User: The target is the bacterial 3-deoxy-D-manno-octulosonate 8-phosphate phosphatase KdsC: MLPKLVITDIDGVWTDGGMYYSAEGDIMKRFSVKDGWGVIFLRELGIPVAIMTGENSQLVQKRADKLKISRCYLHVGDKLTKAKEVCEEMGITLADVAFIGDDLNDIHLLRAVGFSASPCNTPDYVKREVNYVTAAHGGFGAFREFVEKILADNSMLETVLQKFM

The starting design is a 90-residue minibinder: GYLIFLEVDHPNAPFLPKAVSFKGNVLTIDLGVEAKEAVKLDLKKDDKVKVTATVIDKETDKDVEVTLKIVAVTRDGDIITPRFEGTLKN

In silico complex, binder last:
Amino acid sequence: MLPKLVITDIDGVWTDGGMYYSAEGDIMKRFSVKDGWGVIFLRELGIPVAIMTGENSQLVQKRADKLKISRCYLHVGDKLTKAKEVCEEMGITLADVAFIGDDLNDIHLLRAVGFSASPCNTPDYVKREVNYVTAAHGGFGAFREFVEKILADNSMLETVLQKFM
Amino acid sequence: GYLIFLEVDHPNAPFLPKAVSFKGNVLTIDLGVEAKEAVKLDLKKDDKVKVTATVIDKETDKDVEVTLKIVAVTRDGDIITPRFEGTLKN
Repeated sequence: MLPKLVITDIDGVWTDGGMYYSAEGDIMKRFSVKDGWGVIFLRELGIPVAIMTGENSQLVQKRADKLKISRCYLHVGDKLTKAKEVCEEMGITLADVAFIGDDLNDIHLLRAVGFSASPCNTPDYVKREVNYVTAAHGGFGAFREFVEKILADNSMLETVLQKFM
Repeated sequence: GYLIFLEVDHPNAPFLPKAVSFKGNVLTIDLGVEAKEAVKLDLKKDDKVKVTATVIDKETDKDVEVTLKIVAVTRDGDIITPRFEGTLKN
């Protein structure tokens, strides 16, 4: 069954988790262009995306804006509680949610959603808790792979791809 | 200060940032890649390999997008480091 909401972490999923500074104190994040296609595919099916990150990052907000993601939740201390709040607002349950995360602060939500994933470069004790481990590393297309897995499992991948071919 | 939102659009090059700097309105980013991955790319002369950066002024929240191209390539052991440069529009 297709999820009614896709939730994603950013650091370690859309990025490799690296933090980057210049001599002037600048902060940089590196994103994969591939993951933007994951967002586009979900939009074609009317499936909303929510970002949930513990970081309070202007860069994450800017990436969300560029990809037209309206549900960007920064500085989230308890992702499970936030996800329950979002589900209540939408009239859905956690069984209707797919979530990709990468570390201990994601574990309670990973256990609770209808479909969960983590990138292959996450700790084994996180990977044991998810339904699917992506072959792609965080920052190298893991989010897109996660989305394509969801679509393929529901026989929707070819339908979506036809809109861009 | 600045925030830099970097998109790498080359599907087979796992570029990792090693250094970032501004000199005037010129943005320079050194991106590392393992030598075995670099054999799939002509990093010496490749105007086809481009990286897009969005530069955000933290104080104004205004941004500008700049396309960076390779201006030099260096090697240190198993890592090849193309240097990408682009000029910010004033």

How does it sit?

Advisor: Its first strand pairs with a target strand, with backbone hydrogen bonds from Ile4, Leu6 and Val8 to the target's Lys29, Phe31 and Val33. Binder Pro17 and Val20 cover target Met28, while acidic side chains meet the target's helical Lys62, Arg63 and Lys66. All structures and binding outcomes here are computed, not measured.

User: Does swapping binder Phe5 to Tyr, Val8 to Leu and Pro17 to Tyr strengthen, weaken or preserve binding?

Advisor: Weakens it, by prediction. The original residues touch the target's strand and helix, including Met28, Arg30, Phe31 and Leu59. The mutant cannot be placed reliably, so contacts cannot explain the loss. The start remains the parent.

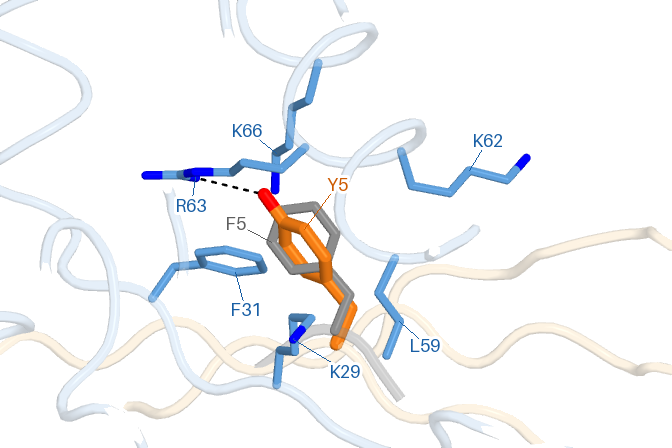
Phe5 to Tyr near target Phe31, Leu59 and Lys62, with the old side chain gray, the new orange and the target blue. Only one of the repeated predictions is pictured each time, with dashes for its possible hydrogen bonds; the text counts only contacts that most of the models share.

User: Rate Phe5 to Ile.

Advisor: Beneficial, most likely. Isoleucine keeps the contacts with target Phe31, Leu59 and Lys62 and gives up Lys66. A smaller, branched side chain may fit better between strand and helix. This mutant becomes the parent.

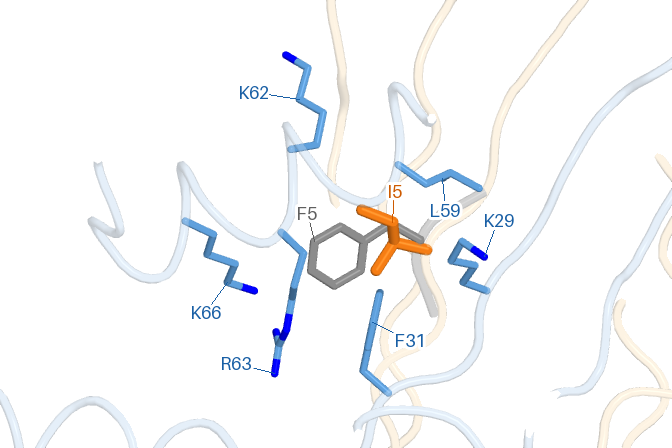
Phe5 to Ile near target Phe31, Leu59 and Lys62.

User: Where does Leu6 to Val stand?

Advisor: Level with the parent, as modelled. Both residues touch target Met28 and Arg30 and maintain the strand pairing, so leucine's extra length seems unnecessary. The parent keeps Leu6.

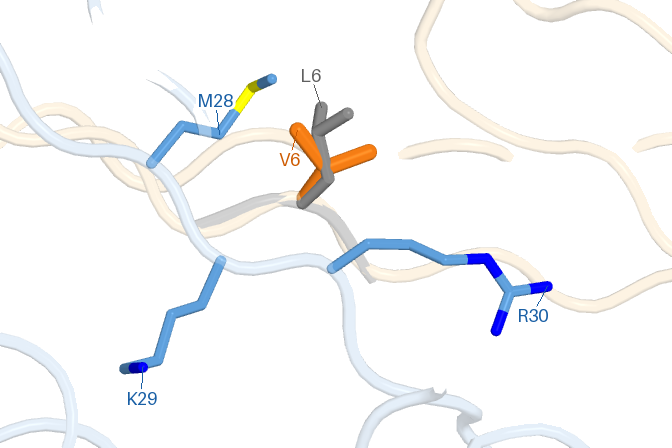
Leu6 to Val near target Met28, Lys29 and Arg30.

User: Could Val8 to Ala, Asp9 to Pro and Glu65 to Asn boost binding?

Advisor: No, predicted binding falls, and the parent stays. Position 8 loses its backbone bond to target Val33, Pro9 only grazes that residue, and Asn65 gives up the salt bridge to target Lys66. Proline may disturb the strand's end, but the effects cannot be separated.

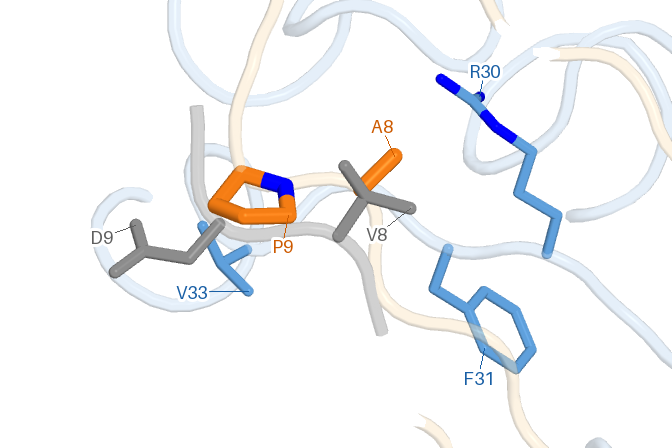
Val8 to Ala and Asp9 to Pro near target Arg30, Phe31 and Val33.

User: What is your estimate for Gly1 to Tyr?

Advisor: It weakens predicted binding. Glycine hardly reaches target Asp26, whereas tyrosine rests against target Glu24. Elsewhere, binder Asp61 loses its salt bridge and hydrogen bond to target Lys62, which may outweigh the gain. Gly1 stays.

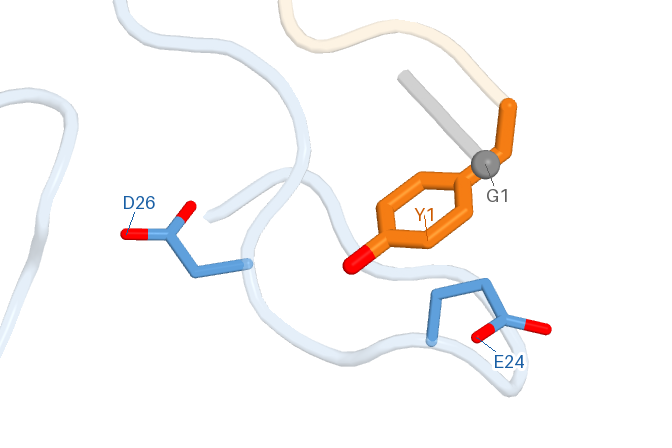
Gly1 to Tyr near target Glu24 and Asp26.

User: How would you rate Val20 to Phe?

Advisor: Highly beneficial, by prediction. On the binder's second strand, valine touches only target Met28, while phenylalanine also reaches the target's Tyr20, Tyr21, Ser22 and Asp26. Binder Tyr2 gains backbone pairing with target Ile27 too. Engaging more of these strands probably explains the gain, and this becomes the parent.

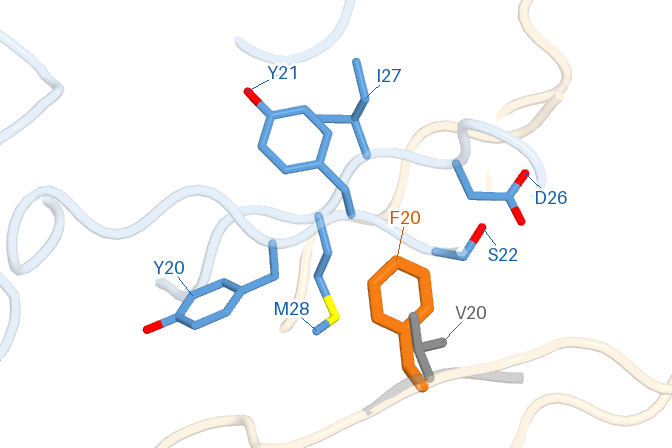
Val20 to Phe near target Tyr20, Tyr21, Ser22, Asp26 and Met28.

User: Where does Asp57 to His rank?

Advisor: Level with the parent in predicted binding. Either residue, on the fourth strand, merely brushes target Gln58, which may be why the charge matters little. The swap is not kept.

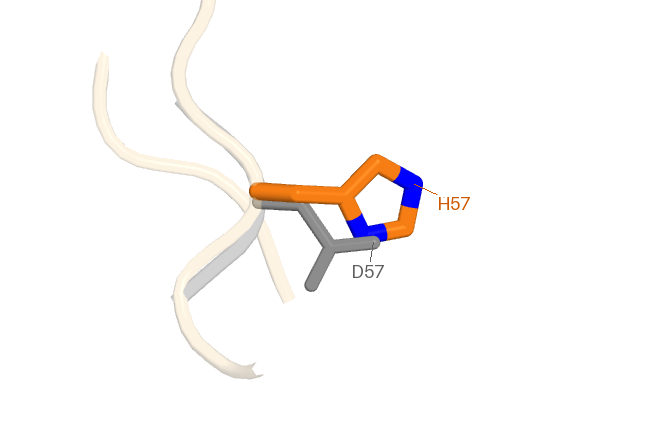
Asp57 to His, with no target residue close enough to draw.

User: Could Ile4 to Phe, Phe20 to Asp and Asp63 to Glu improve binding?

Advisor: No, it is expected to drop sharply. Asp20 loses most of the ring's contacts and puts a negative charge beside target Asp26, a plausible source of repulsion. Phe4 keeps the strand pairing and Glu63 forms a salt bridge with target Lys62, though no swap is isolated. The parent stands.

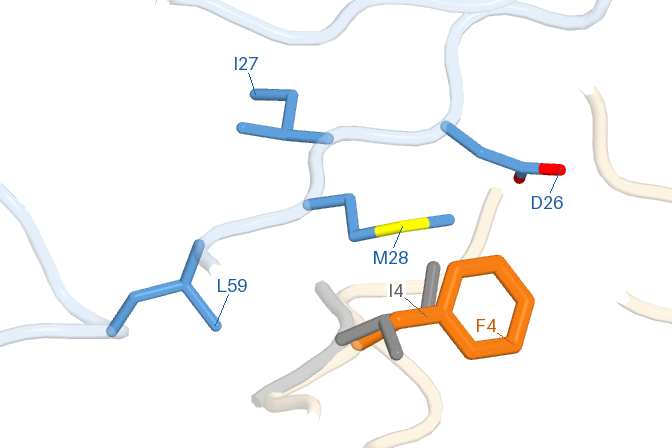
Ile4 to Phe near target Asp26, Ile27 and Met28.

User: Do His10 to Glu, Pro14 to Arg and Phe22 to Leu strengthen, weaken or preserve binding?

Advisor: They strengthen it, as computed. His10, in a loop, has no stable contact, but Glu10 forms a salt bridge with target Arg30 and touches target Phe140. Arg14 retains proline's contact with Phe140 and adds a hydrogen bond to target His137. Leu22 largely withdraws from target Asp26. The new polar loop contacts may be responsible, but the credit is shared. All three enter the parent.

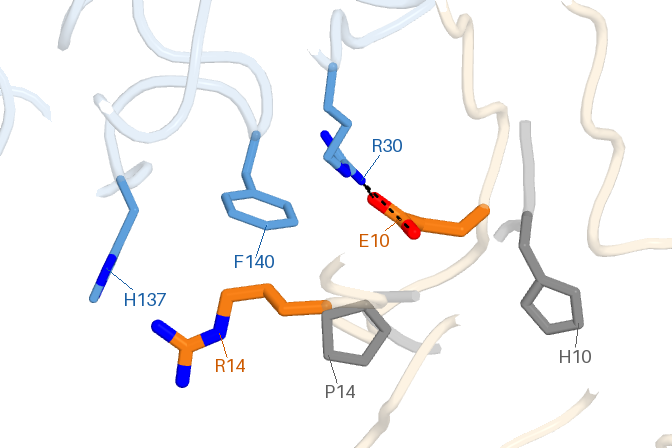
Pro14 to Arg and His10 to Glu near target Arg30, His137 and Phe140.

User: Rate Phe20 to Asn.

Advisor: Neutral, most likely. Asparagine loses much of the ring's packing but still touches target Ser22 and hydrogen-bonds to the backbone of target Tyr21 and Ala23. Those bonds appear to compensate. The parent keeps Phe20.

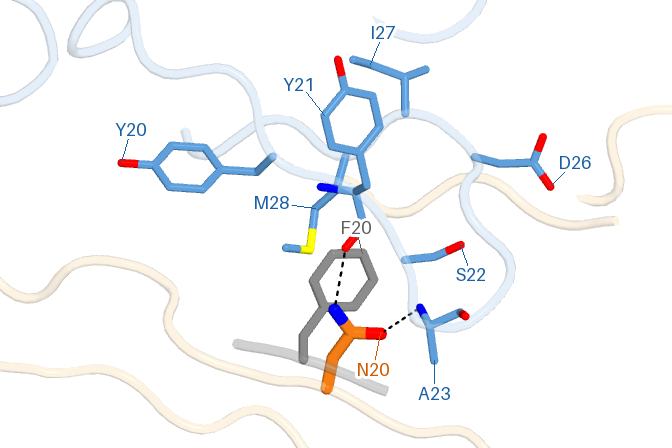
Phe20 to Asn near target Tyr21, Ser22 and Ala23.

User: Where does a mutant with Leu6 to Phe, Val8 to Leu and Glu10 to His stand?

Advisor: Far behind the parent, by prediction. Phe6 keeps leucine's contacts, but Leu8 loses backbone pairing with target Phe31 and Val33, and His10 forfeits the salt bridge to target Arg30. Binder Arg14 and Phe15 also lose hydrogen bonds, suggesting that the strand's end and the loop shift together. None is kept.

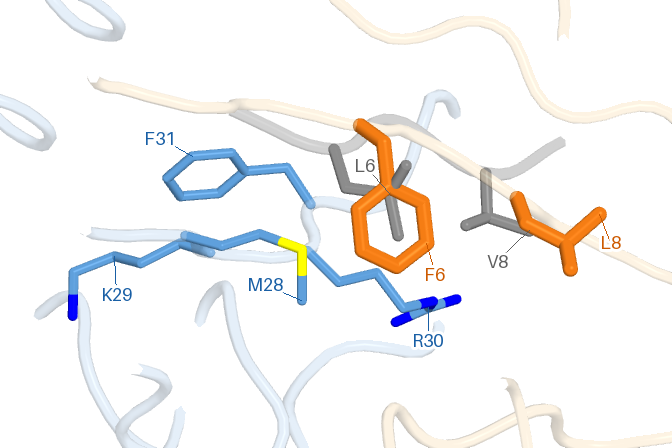
Leu6 to Phe and Val8 to Leu near target Met28, Arg30 and Phe31.

User: Could Phe15 to Trp, Lys23 to His and Thr54 to Trp boost binding?

Advisor: No, modelled binding declines. Positions 15 and 23 interact as before. Trp54 replaces a hydrogen bond to target Lys66 with packing, and binder Glu65 loses its salt bridge to that lysine, which may prefer polar partners. The parent is unchanged.

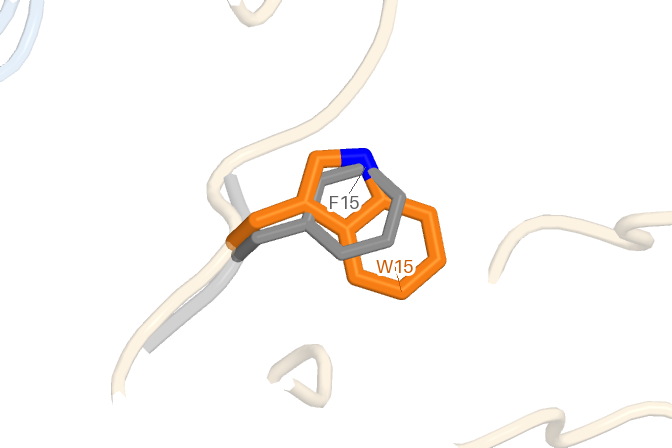
Phe15 to Trp, with no target residue near enough to show.

User: What does Leu6 to Ser do to binding?

Advisor: Preserves it, by prediction. Serine loses contact with target Arg30, but still touches target Met28, keeps the pairing and adds a hydrogen bond to the backbone of target Lys29. The backbone seems to matter most here. Leu6 stays.

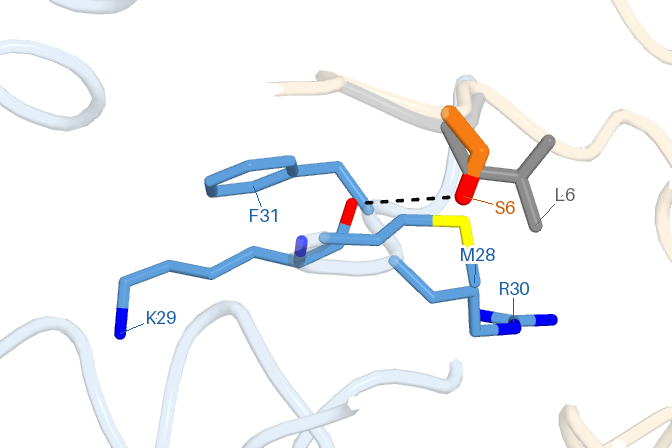
Leu6 to Ser near target Met28, Lys29 and Arg30.

User: Rate Ile4 to Lys, Leu6 to Ile and Asp63 to Gly.

Advisor: Very harmful, as modelled, so the parent stays. Lys4 adds a salt bridge to target Asp26 and Ile6 keeps leucine's contacts, but Gly63 loses the bridge to target Lys62. Binder Tyr2 also loses its pairing with target Ile27. Lysine may sit poorly against target Met28, or glycine may loosen the binder's fifth strand.

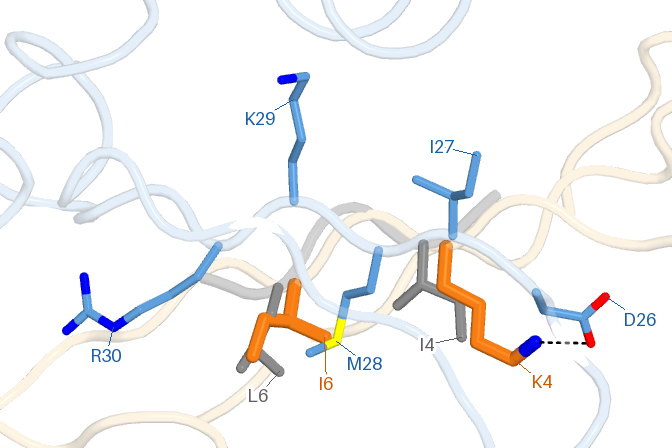
Ile4 to Lys and Leu6 to Ile near target Asp26, Met28 and Arg30.

User: How does Phe20 to Met compare with the parent?

Advisor: Level, by prediction. Methionine misses target Tyr20 but still reaches the target's Tyr21, Ser22, Asp26 and Met28, so its flexible chain apparently substitutes for the ring. Phe20 is retained.

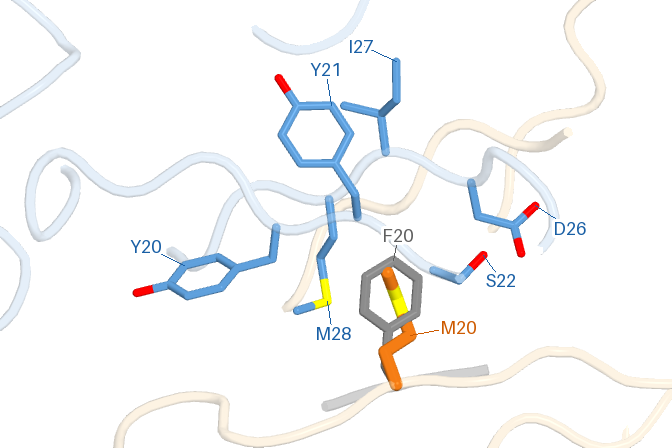
Phe20 to Met near target Tyr21, Ser22, Asp26 and Met28.

User: Could Ser21 to Tyr boost binding?

Advisor: No, it is expected to stay level. Serine skims target Ser22 and Glu24, and tyrosine finds no lasting contact. Binder Asp63 loses its bridge to target Lys62 without evident cost. Ser21 stays.

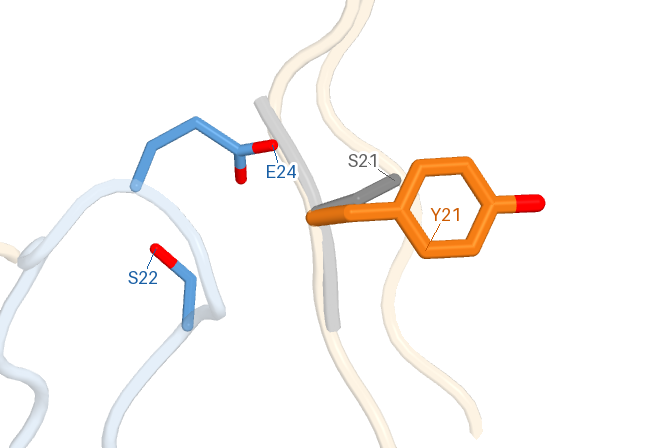
Ser21 to Tyr near target Ser22 and Glu24.

User: Does Tyr2 to Thr strengthen, weaken or preserve binding?

Advisor: Preserves it, as computed. Threonine trades packing against target Asp26 for a hydrogen bond to it, and the backbone bonds to target Asp26 and Ile27 survive. The exchange looks even, and Tyr2 stays.

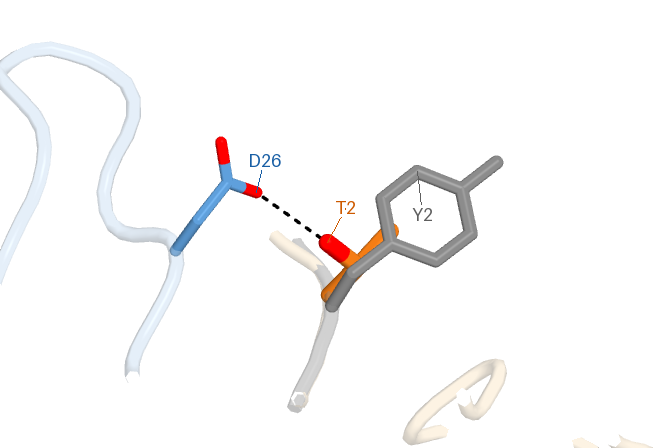
Tyr2 to Thr near target Asp26.

User: Which design is best overall?

Advisor: The one carrying Phe5 to Ile, His10 to Glu, Pro14 to Arg, Val20 to Phe and Phe22 to Leu, predicted to bind far better than the start: GYLIILEVDEPNARFLPKAFSLKGNVLTIDLGVEAKEAVKLDLKKDDKVKVTATVIDKETDKDVEVTLKIVAVTRDGDIITPRFEGTLKN

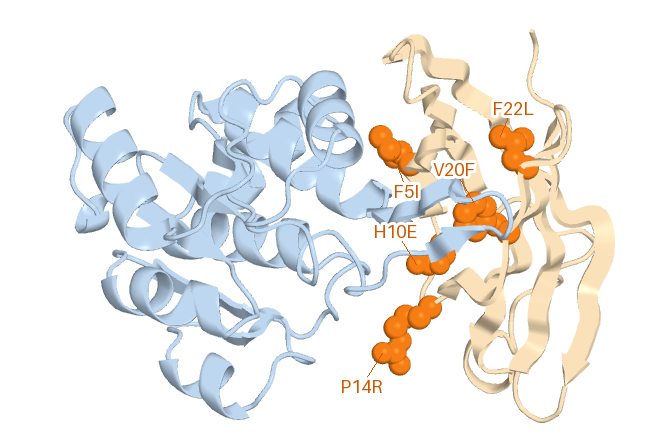
The final complex, with the target pale blue, the binder pale orange and side chains that differ from the start as orange spheres.

User: What does this target want from a binder?

Advisor: The predictions favor a strand paired from binder position 2 through 8 along target Ile27 to Val33, with isoleucine rather than phenylalanine at 5. Positions 2 and 6 tolerate smaller, polar residues. Position 20 does best reaching the target around Tyr21, through phenylalanine or methionine packing or asparagine hydrogen bonds. Glu10 and Arg14, favored as a set with Leu22, engage target Arg30, His137 and Phe140, while acidic residues complement the target's basic helix.

The predictions disfavor tyrosine at binder position 1. Less certainly, because those swaps come in groups, they argue against aspartate at 20, phenylalanine or lysine at 4, disturbing the pairing at 8, and losing the salt bridge to target Lys66.